Designing a minibinder against a Streptomyces tail specific protease domain

The target was a tail specific protease domain-containing protein from Streptomyces, possibly just one domain of it. The site comprised a beta strand, the loops at either end and neighbouring helices. Every statement about binding here rests on prediction, with structures and outcomes computed rather than measured.

Target sequence: MRDLDRHRPKGWVVDLRGNAGGSMYPMLTVLAPLLGHGRLGSFVDAAGEVSGRWLLRGGVVYVDDEALSATPHPYLPAEPEPPVAVLIDGRTMSAGETTLIAFLGMPRVRTFGAPTAGLATGNVAVDLADGAVLVLTVAREADRTGRLYGNAPIAPDQPTPGDADALTDAVAWLRSVRTSSPGGSRVKG

Starting 63-residue minibinder: MKRMPRVVLNLLELYDEDGKIIKDFTLKIINEDTGIVTVLPYKEIEDDGIVIIKLESTYTYKR

Modelled complex:
Amino acid sequence: MRDLDRHRPKGWVVDLRGNAGGSMYPMLTVLAPLLGHGRLGSFVDAAGEVSGRWLLRGGVVYVDDEALSATPHPYLPAEPEPPVAVLIDGRTMSAGETTLIAFLGMPRVRTFGAPTAGLATGNVAVDLADGAVLVLTVAREADRTGRLYGNAPIAPDQPTPGDADALTDAVAWLRSVRTSSPGGSRVKG
Amino acid sequence: MKRMPRVVLNLLELYDEDGKIIKDFTLKIINEDTGIVTVLPYKEIEDDGIVIIKLESTYTYKR
Repeated sequence: MRDLDRHRPKGWVVDLRGNAGGSMYPMLTVLAPLLGHGRLGSFVDAAGEVSGRWLLRGGVVYVDDEALSATPHPYLPAEPEPPVAVLIDGRTMSAGETTLIAFLGMPRVRTFGAPTAGLATGNVAVDLADGAVLVLTVAREADRTGRLYGNAPIAPDQPTPGDADALTDAVAWLRSVRTSSPGGSRVKG
Repeated sequence: MKRMPRVVLNLLELYDEDGKIIKDFTLKIINEDTGIVTVLPYKEIEDDGIVIIKLESTYTYKR
């Protein structure tokens, strides 16, 4: 197994463009080394009650008490909140947005690209007699700070117009963050 | 008591001809009670000390 201390990345890019979702469990599990420690986010029901917490402890991601992997992720970073650029676009949906939300509120995370689809909700479709469909939002998702995301697109911190390359902007940002301060100016006395 | 899926995460480091780490694998999660298999394609490339992870949509099938 490679010695991670010798090859620490300057930064990370997590590319969620075109990620239409599926299961959040494997997505959060493979990304666990980047997600810090403790609270990642939560599901929030229509009554405003937390209905499922996303937690990271000891390299294992949990939803409530359900561990999402049998073993800890083998790569724990020396710095629990590394610089991460997250790429998103209009095809980032559902569990892809859940994965994005798990990063939101982290101190050195920045998002690039285009607004997401806005499907980071639990919804119920009700067919009406005239063939119309009523879509009811029955759950929302909150990030680690408690900010709710609902039935609306999640905008990137740094929009990338049209066919421009969000990856290029992300790499440029990661290089600027690494050169500006590895934490010296943020230390509290 | 709970019937829960088991996720086994085995990360193997692969290197290209230039010595760069490539992690290109497919994660399968099998629910033994239902036979449903969830698949996550995963790709990781390192360039100039920046690691790029492409995370695709998952999909499912029944065994």

The binder's fourth strand, Ile50 to Leu55, paired with target Gly11 to Asp15, while its second and third strands lay against the helix bearing target Pro26 and Val30. Each mutant was made from, and compared with, the incumbent, the best design so far. Residues belong to the binder unless labelled as the target's.

1. Tyr15Trp, Lys23Phe and Val51Tyr placed aromatic rings on three strands. Tyr15 had grazed target Arg2, Lys23 had no stable partner, and Val51 had rested on target Pro9 and Trp12 within the strand pairing. The modelled interface deteriorated, and the mutant could not be placed reliably. A rigid ring at 51 may have crowded the pairing, though the other mutations could have contributed.

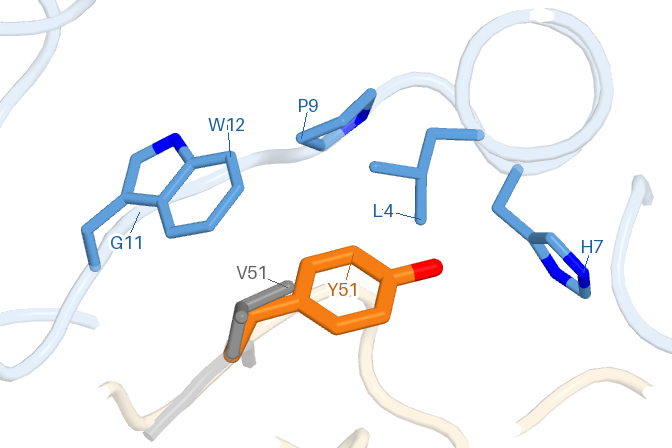
Val51Tyr beside target Pro9 and Trp12, with the old side chain gray, the new one orange and target residues blue. Each close-up shows one of several predicted models, with close polar atoms joined by dashes; only those that persist from model to model count as bonds in the text.

2. Glu13Asp shortened a first-strand side chain that touched target Arg2, and Leu55Ile reshaped one nestled against target Leu16, Met27 and Leu31. The modelled interface improved, making this the incumbent. Asp13 had no lasting contact, while Ile55 kept leucine's packing and backbone hydrogen bonds to target Asp15 and Asn19. These contacts did not explain the gain.

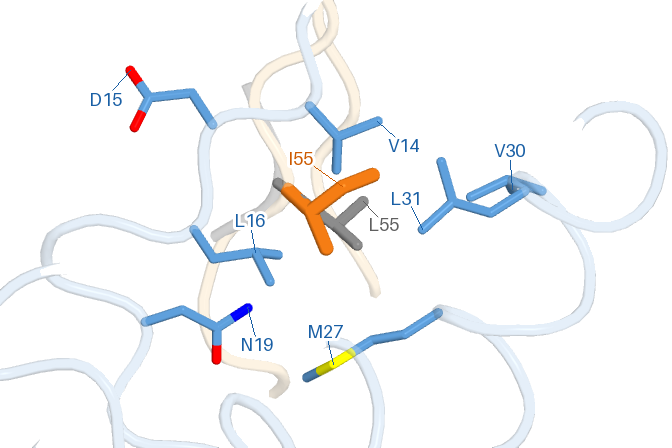
Leu55Ile among target Leu16, Met27 and Leu31.

3. Pro5Lys, Thr38Leu and Glu56Gln came together. Loop residue Pro5 had brushed target Leu68, third-strand Thr38 had skimmed target Ser23 and Pro26, and Glu56's backbone had bonded to target Asn19. The modelled interface deteriorated sharply, leaving no trustworthy arrangement. Losing proline's rigidity or adding bulk at 38 might have been responsible.

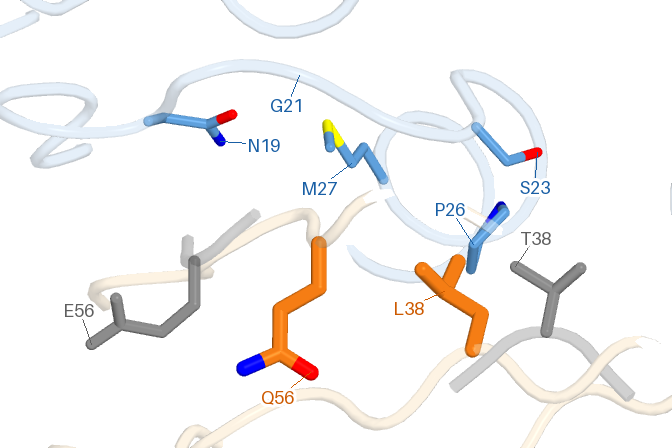
Thr38Leu and Glu56Gln near target Asn19, Ser23 and Pro26, with the mutant laid onto the incumbent's pose.

4. Ile55Ser and Glu56Thr altered the end of the pairing strand, where Ile55 had met target Leu16, Met27 and Leu31 and both backbones had bonded to target Asn19. A large deterioration of the modelled interface followed, and the binder's placement became uncertain. Small, polar serine probably could not fill that hydrophobic patch, although its effect was not isolated.

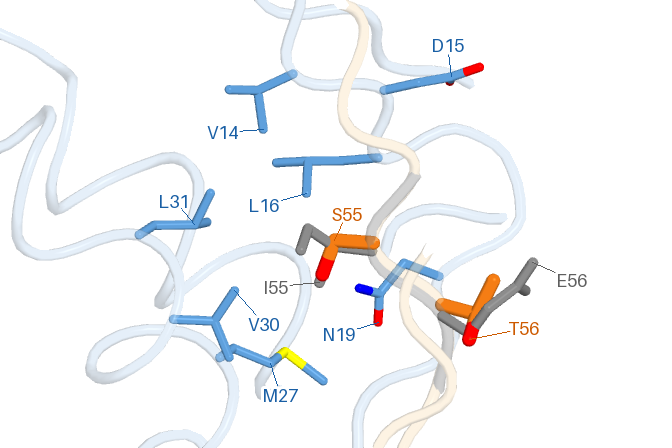
Ile55Ser and Glu56Thr with target Leu16, Asn19, Met27 and Leu31.

5. Val7Gln changed a first-strand residue lightly touching target Ser69, and Ile52Leu changed one seated against target Val13 and Leu167. The modelled interface deteriorated greatly, with no dependable binding geometry. Both mutations removed beta-branched side chains, which favor strands, so the binder's sheet may have suffered.

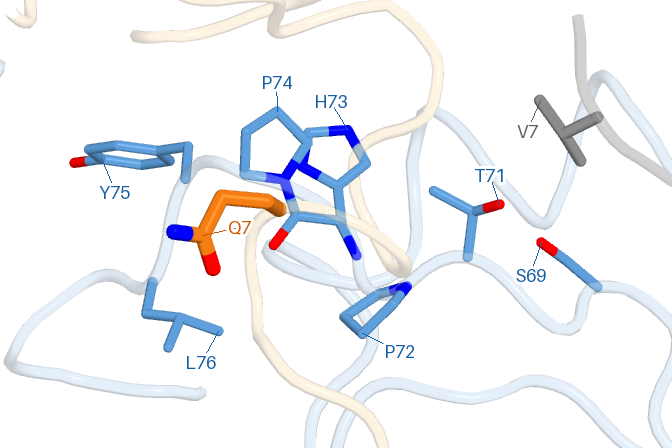
Val7Gln near target Ser69 and Pro72, with the mutant superimposed on the incumbent's pose.

6. Ile55Leu restored leucine against target Leu16, Met27 and Leu31, while Ser57Thr added a methyl group to a loop residue bonded to target Ala20's backbone. The modelled interface improved greatly, and both were carried forward. Thr57 kept the bond and also packed against that alanine. Thr58 gained a hydrogen bond to target Gly21's backbone and contact with target Met27, although Lys54 lost its salt bridge to target Asp15. A snugger loop plausibly helped, but leucine might have contributed despite having the same partners as isoleucine.

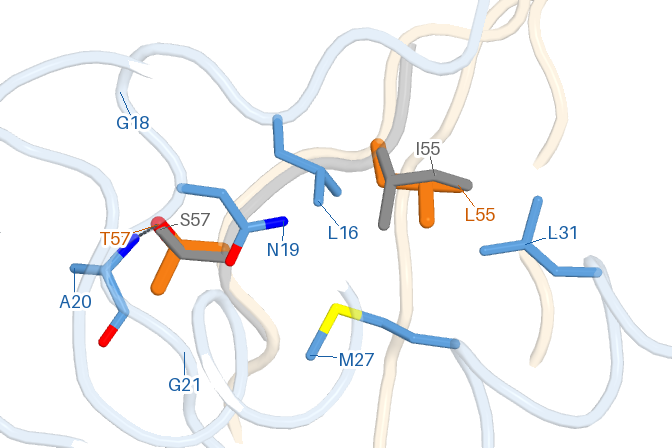
Ile55Leu and Ser57Thr with target Leu16, Ala20, Met27 and Leu31.

7. Glu44Ile, on the third strand, and Arg63Leu, at the C terminus, replaced charged residues that had no consistent target contact. The modelled interface deteriorated markedly. Neither new side chain engaged the target, but the binder shifted and Leu27 reached target Val30. The cause was unclear and perhaps indirect.

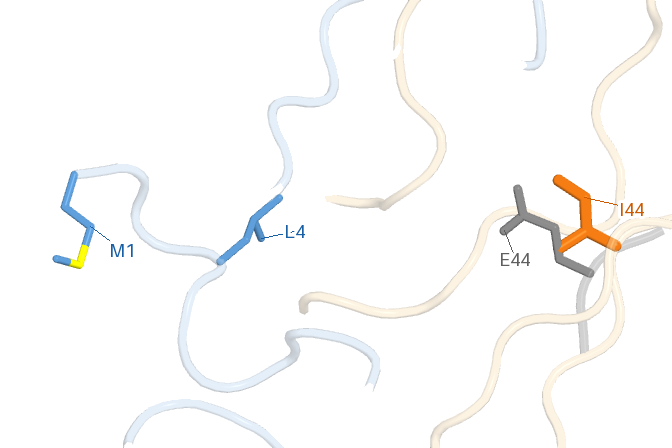
Glu44Ile with target Met1 and Leu4.

8. Ile29Phe, Asp48Asn and Thr60Lys were combined. Second-strand Ile29 had lain on target Tyr25 and Pro26, loop residue Asp48 had formed a salt bridge with target Arg175, and Thr60 had lacked a regular partner. The modelled interface deteriorated substantially. Phe29 met target Pro26 and Thr29, Asn48 traded the bridge for a backbone bond to target Arg178, and Lys60 grazed target Ser23. Leu27 and Thr58 lost their packing on target Pro26 and Met27, respectively, which may have outweighed gains at Lys54 and Leu55. No single mutation could be blamed.

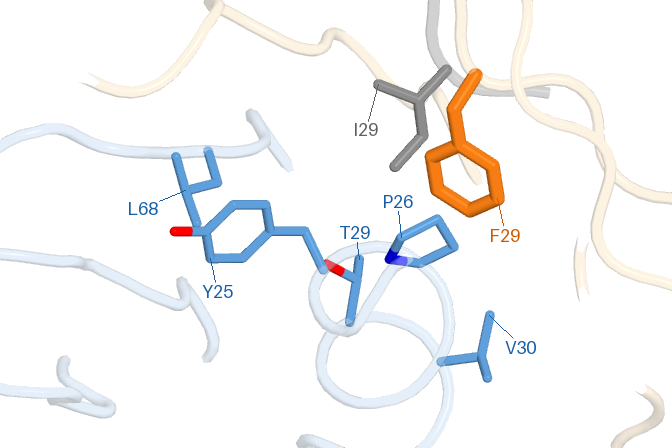
Ile29Phe beside target Tyr25, Pro26 and Thr29.

9. Leu55Met and Thr58Gly changed two residues touching target Met27. Leu55 had also contacted target Leu16 and Leu31, while Thr58 had bonded to the backbone of target Gly21 and Ser23. The modelled interface deteriorated severely, and no credible pose emerged. Glycine removed a hydrogen-bonding hydroxyl, and both substitutions added flexibility, possibly loosening this end of the interface.

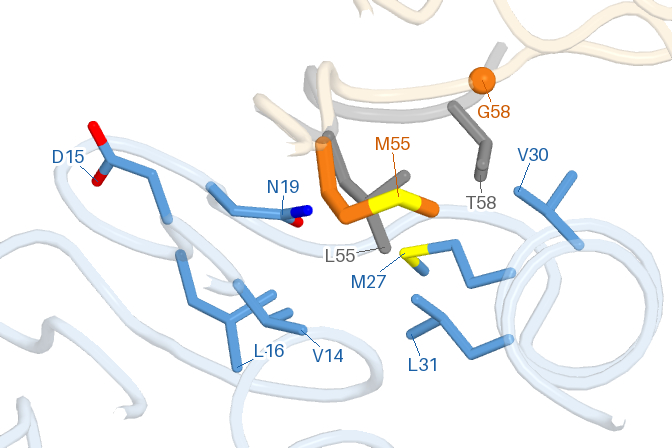
Leu55Met and Thr58Gly with target Leu16, Asn19, Met27 and Leu31.

10. Asp18Gly, Ile29Phe and Tyr42Phe involved a loop residue without steady contacts, the residue over target Tyr25 and Pro26, and a third-strand ring on target Val30. The modelled interface improved, and all three entered the incumbent. Phe29 kept isoleucine's partners and added target Thr29 and Leu68, Phe42 stayed on target Val30, and Leu27 gained target Thr29, though Thr58 left target Met27. Broader nonpolar coverage of the helix was a plausible reason. Given mutant 8, any benefit of Phe29 apparently depended on its companions.

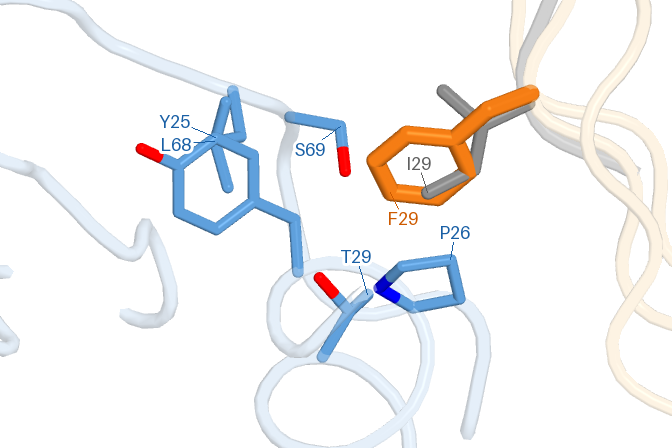
Ile29Phe with target Tyr25, Pro26, Thr29 and Leu68.

11. Lys23Arg, Phe29Leu and Asp48Asn replaced an unengaged lysine, the ring spanning target Tyr25, Pro26, Thr29 and Leu68, and the acid paired with target Arg175. The modelled interface was essentially unchanged. Leu29 retained only target Tyr25 and Pro26, and Asn48 made a backbone bond to target Arg175. New hydrogen bonds, from Arg23 to target Tyr75 and Glu44 to target His73, may have offset the losses. The incumbent stayed.

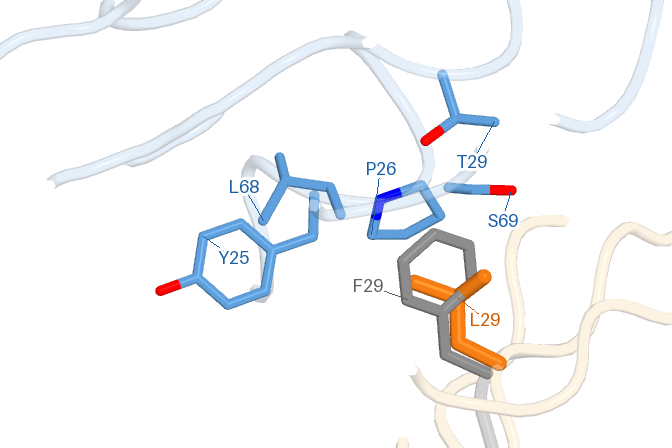
Phe29Leu near target Tyr25, Pro26, Thr29 and Leu68.

12. Glu46Leu, Ile53Trp and Thr58Ala were tried together. Third-strand Glu46 had made no persistent contact, Ile53 had sat against target Trp12 and Leu31, and Thr58 had bonded to target Gly21 and Ser23. The modelled interface deteriorated considerably. Leu46 reached target Val171, Trp53 preserved the strand pairing but exchanged target Leu31 for Val30, and Ala58 disengaged. Lost loop bonds and an oversized ring were both reasonable suspects.

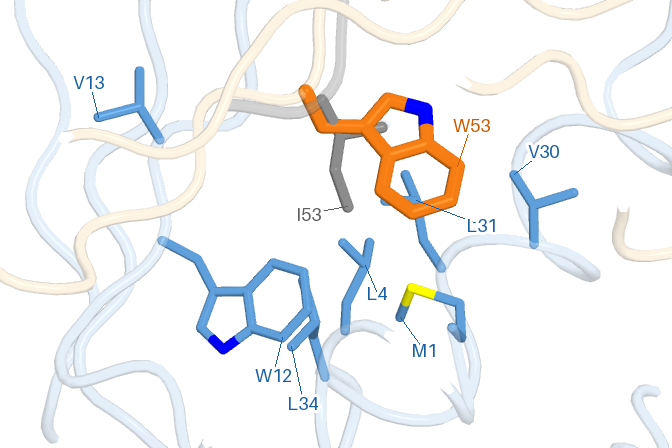
Ile53Trp among target Trp12, Val30 and Leu31.

13. Leu40Glu, Ile53Tyr and Glu56Asp came next. Third-strand Leu40 had covered target Pro26, Met27 and Val30, Ile53 had touched target Trp12 and Leu31, and Glu56's backbone had bonded to target Asn19. The modelled interface deteriorated steeply, with no reliable placement. Burying a charge at 40 was probably costly, and tyrosine, like tryptophan, may have been too bulky at 53.

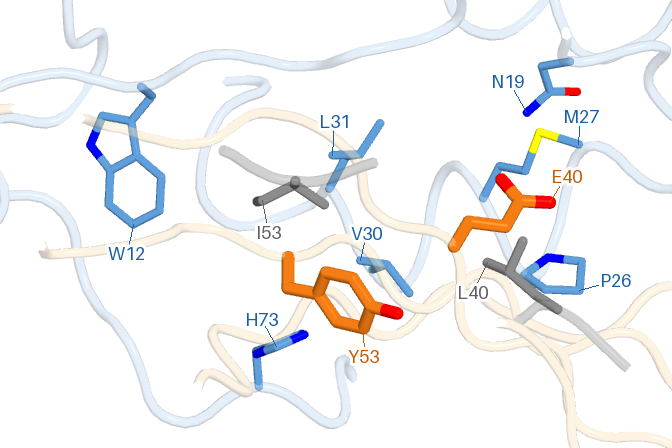
Ile53Tyr and Leu40Glu near target Trp12, Pro26, Met27 and Leu31, with the mutant overlaid on the incumbent's pose.

14. Leu40Ala trimmed the side chain on target Pro26, Met27 and Val30, while Ile52Pro replaced the one on target Val13 and Leu167. Deterioration of the modelled interface was large, and the pose was left in doubt. Alanine likely left a gap, and proline, which lacks a backbone amide hydrogen, probably distorted the pairing strand.

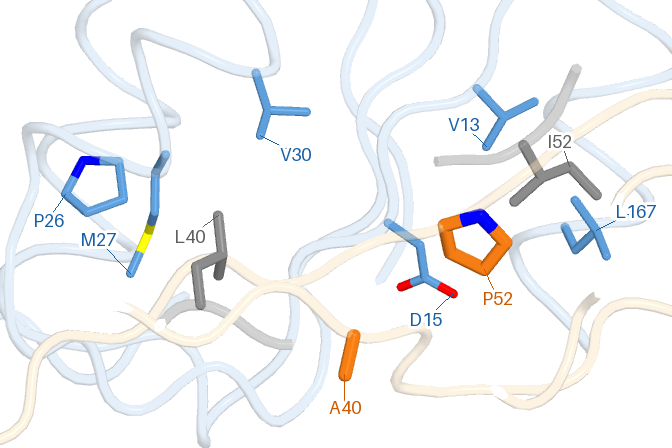
Leu40Ala and Ile52Pro near target Val13, Met27, Val30 and Leu167, with the mutant laid onto the incumbent's pose.

15. Val51Gln changed the residue against target Pro9 and Trp12, and Glu56Tyr the loop residue bonded to target Asn19. The modelled interface held about level, so the incumbent remained. Both positions kept their contacts, and Lys54 regained its salt bridge with target Asp15. The tolerance probably arose because both positions hydrogen bonded through their backbones, and flexible glutamine could still pack at 51.

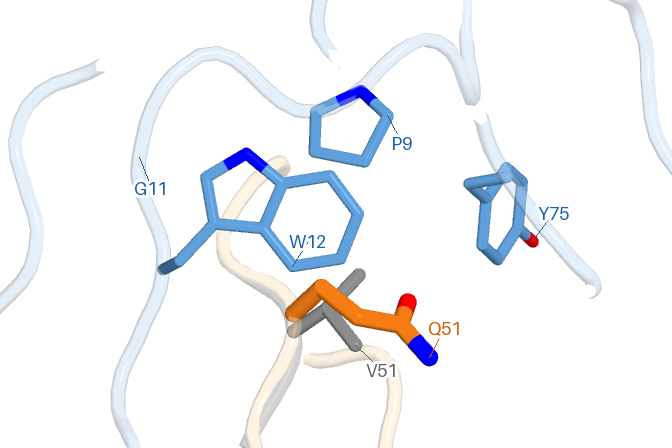
Val51Gln beside target Pro9 and Trp12.

16. Glu44Leu, Ile50Thr and Thr58Gln altered residues that had, respectively, brushed target Tyr75, leaned on target Val171 and Leu174, and bonded to target Gly21 and Ser23. The modelled interface deteriorated. Leu44 packed against target Tyr75, but Thr50 made only glancing contacts. Gln58 touched target Gly22 and kept the bond to target Ser23 while losing target Gly21. Leu55 also lost its backbone bond to target Asp15, and Leu40 left target Val30, suggesting loosening at both ends of the pairing strand.

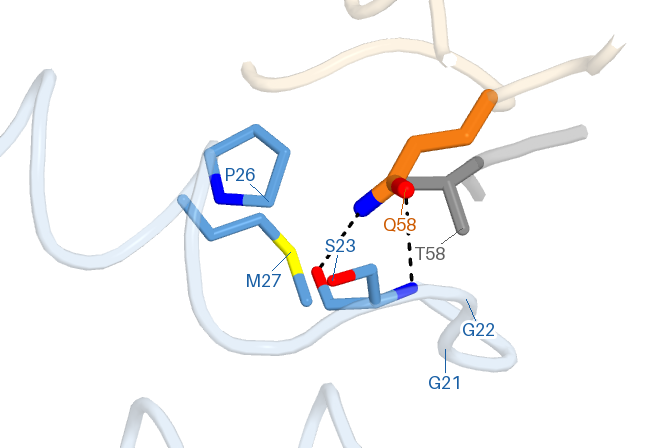
Thr58Gln with target Gly21, Gly22 and Ser23.

The best design overall was mutant 10, whose modelled interface was confidently predicted and greatly improved over the start. It carried Glu13Asp, Asp18Gly, Ile29Phe, Tyr42Phe and Ser57Thr, with position 55 back at leucine.

Final sequence: MKRMPRVVLNLLDLYDEGGKIIKDFTLKFINEDTGIVTVLPFKEIEDDGIVIIKLETTYTYKR

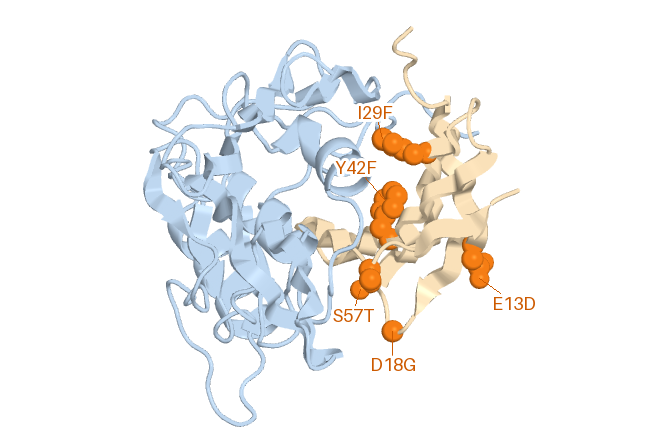
The final complex, with the target pale blue, the binder pale orange and side chains that differ from the start as orange spheres.

The predictions favored a binder that paired a strand with target Gly11 to Asp15 and supported it with aliphatic side chains: isoleucine at 50, 52 and 53, and leucine or isoleucine at 55. In the following loop, they favored threonines at 57 and 58, bonding to the backbone of target Ala20, Gly21 and Ser23. Over the helix bearing target Pro26 and Val30, they preferred a nonpolar face of Leu27, Phe29, Leu40 and Phe42.

Gln51 and Tyr56 were tolerated together, and neither salt bridge appeared essential. The changes to avoid, all inferred from combined mutations, were polar residues at 50 or 55, a small or charged residue at 40, large rings at 51 or 53, proline in the pairing strand, and replacement of Thr58.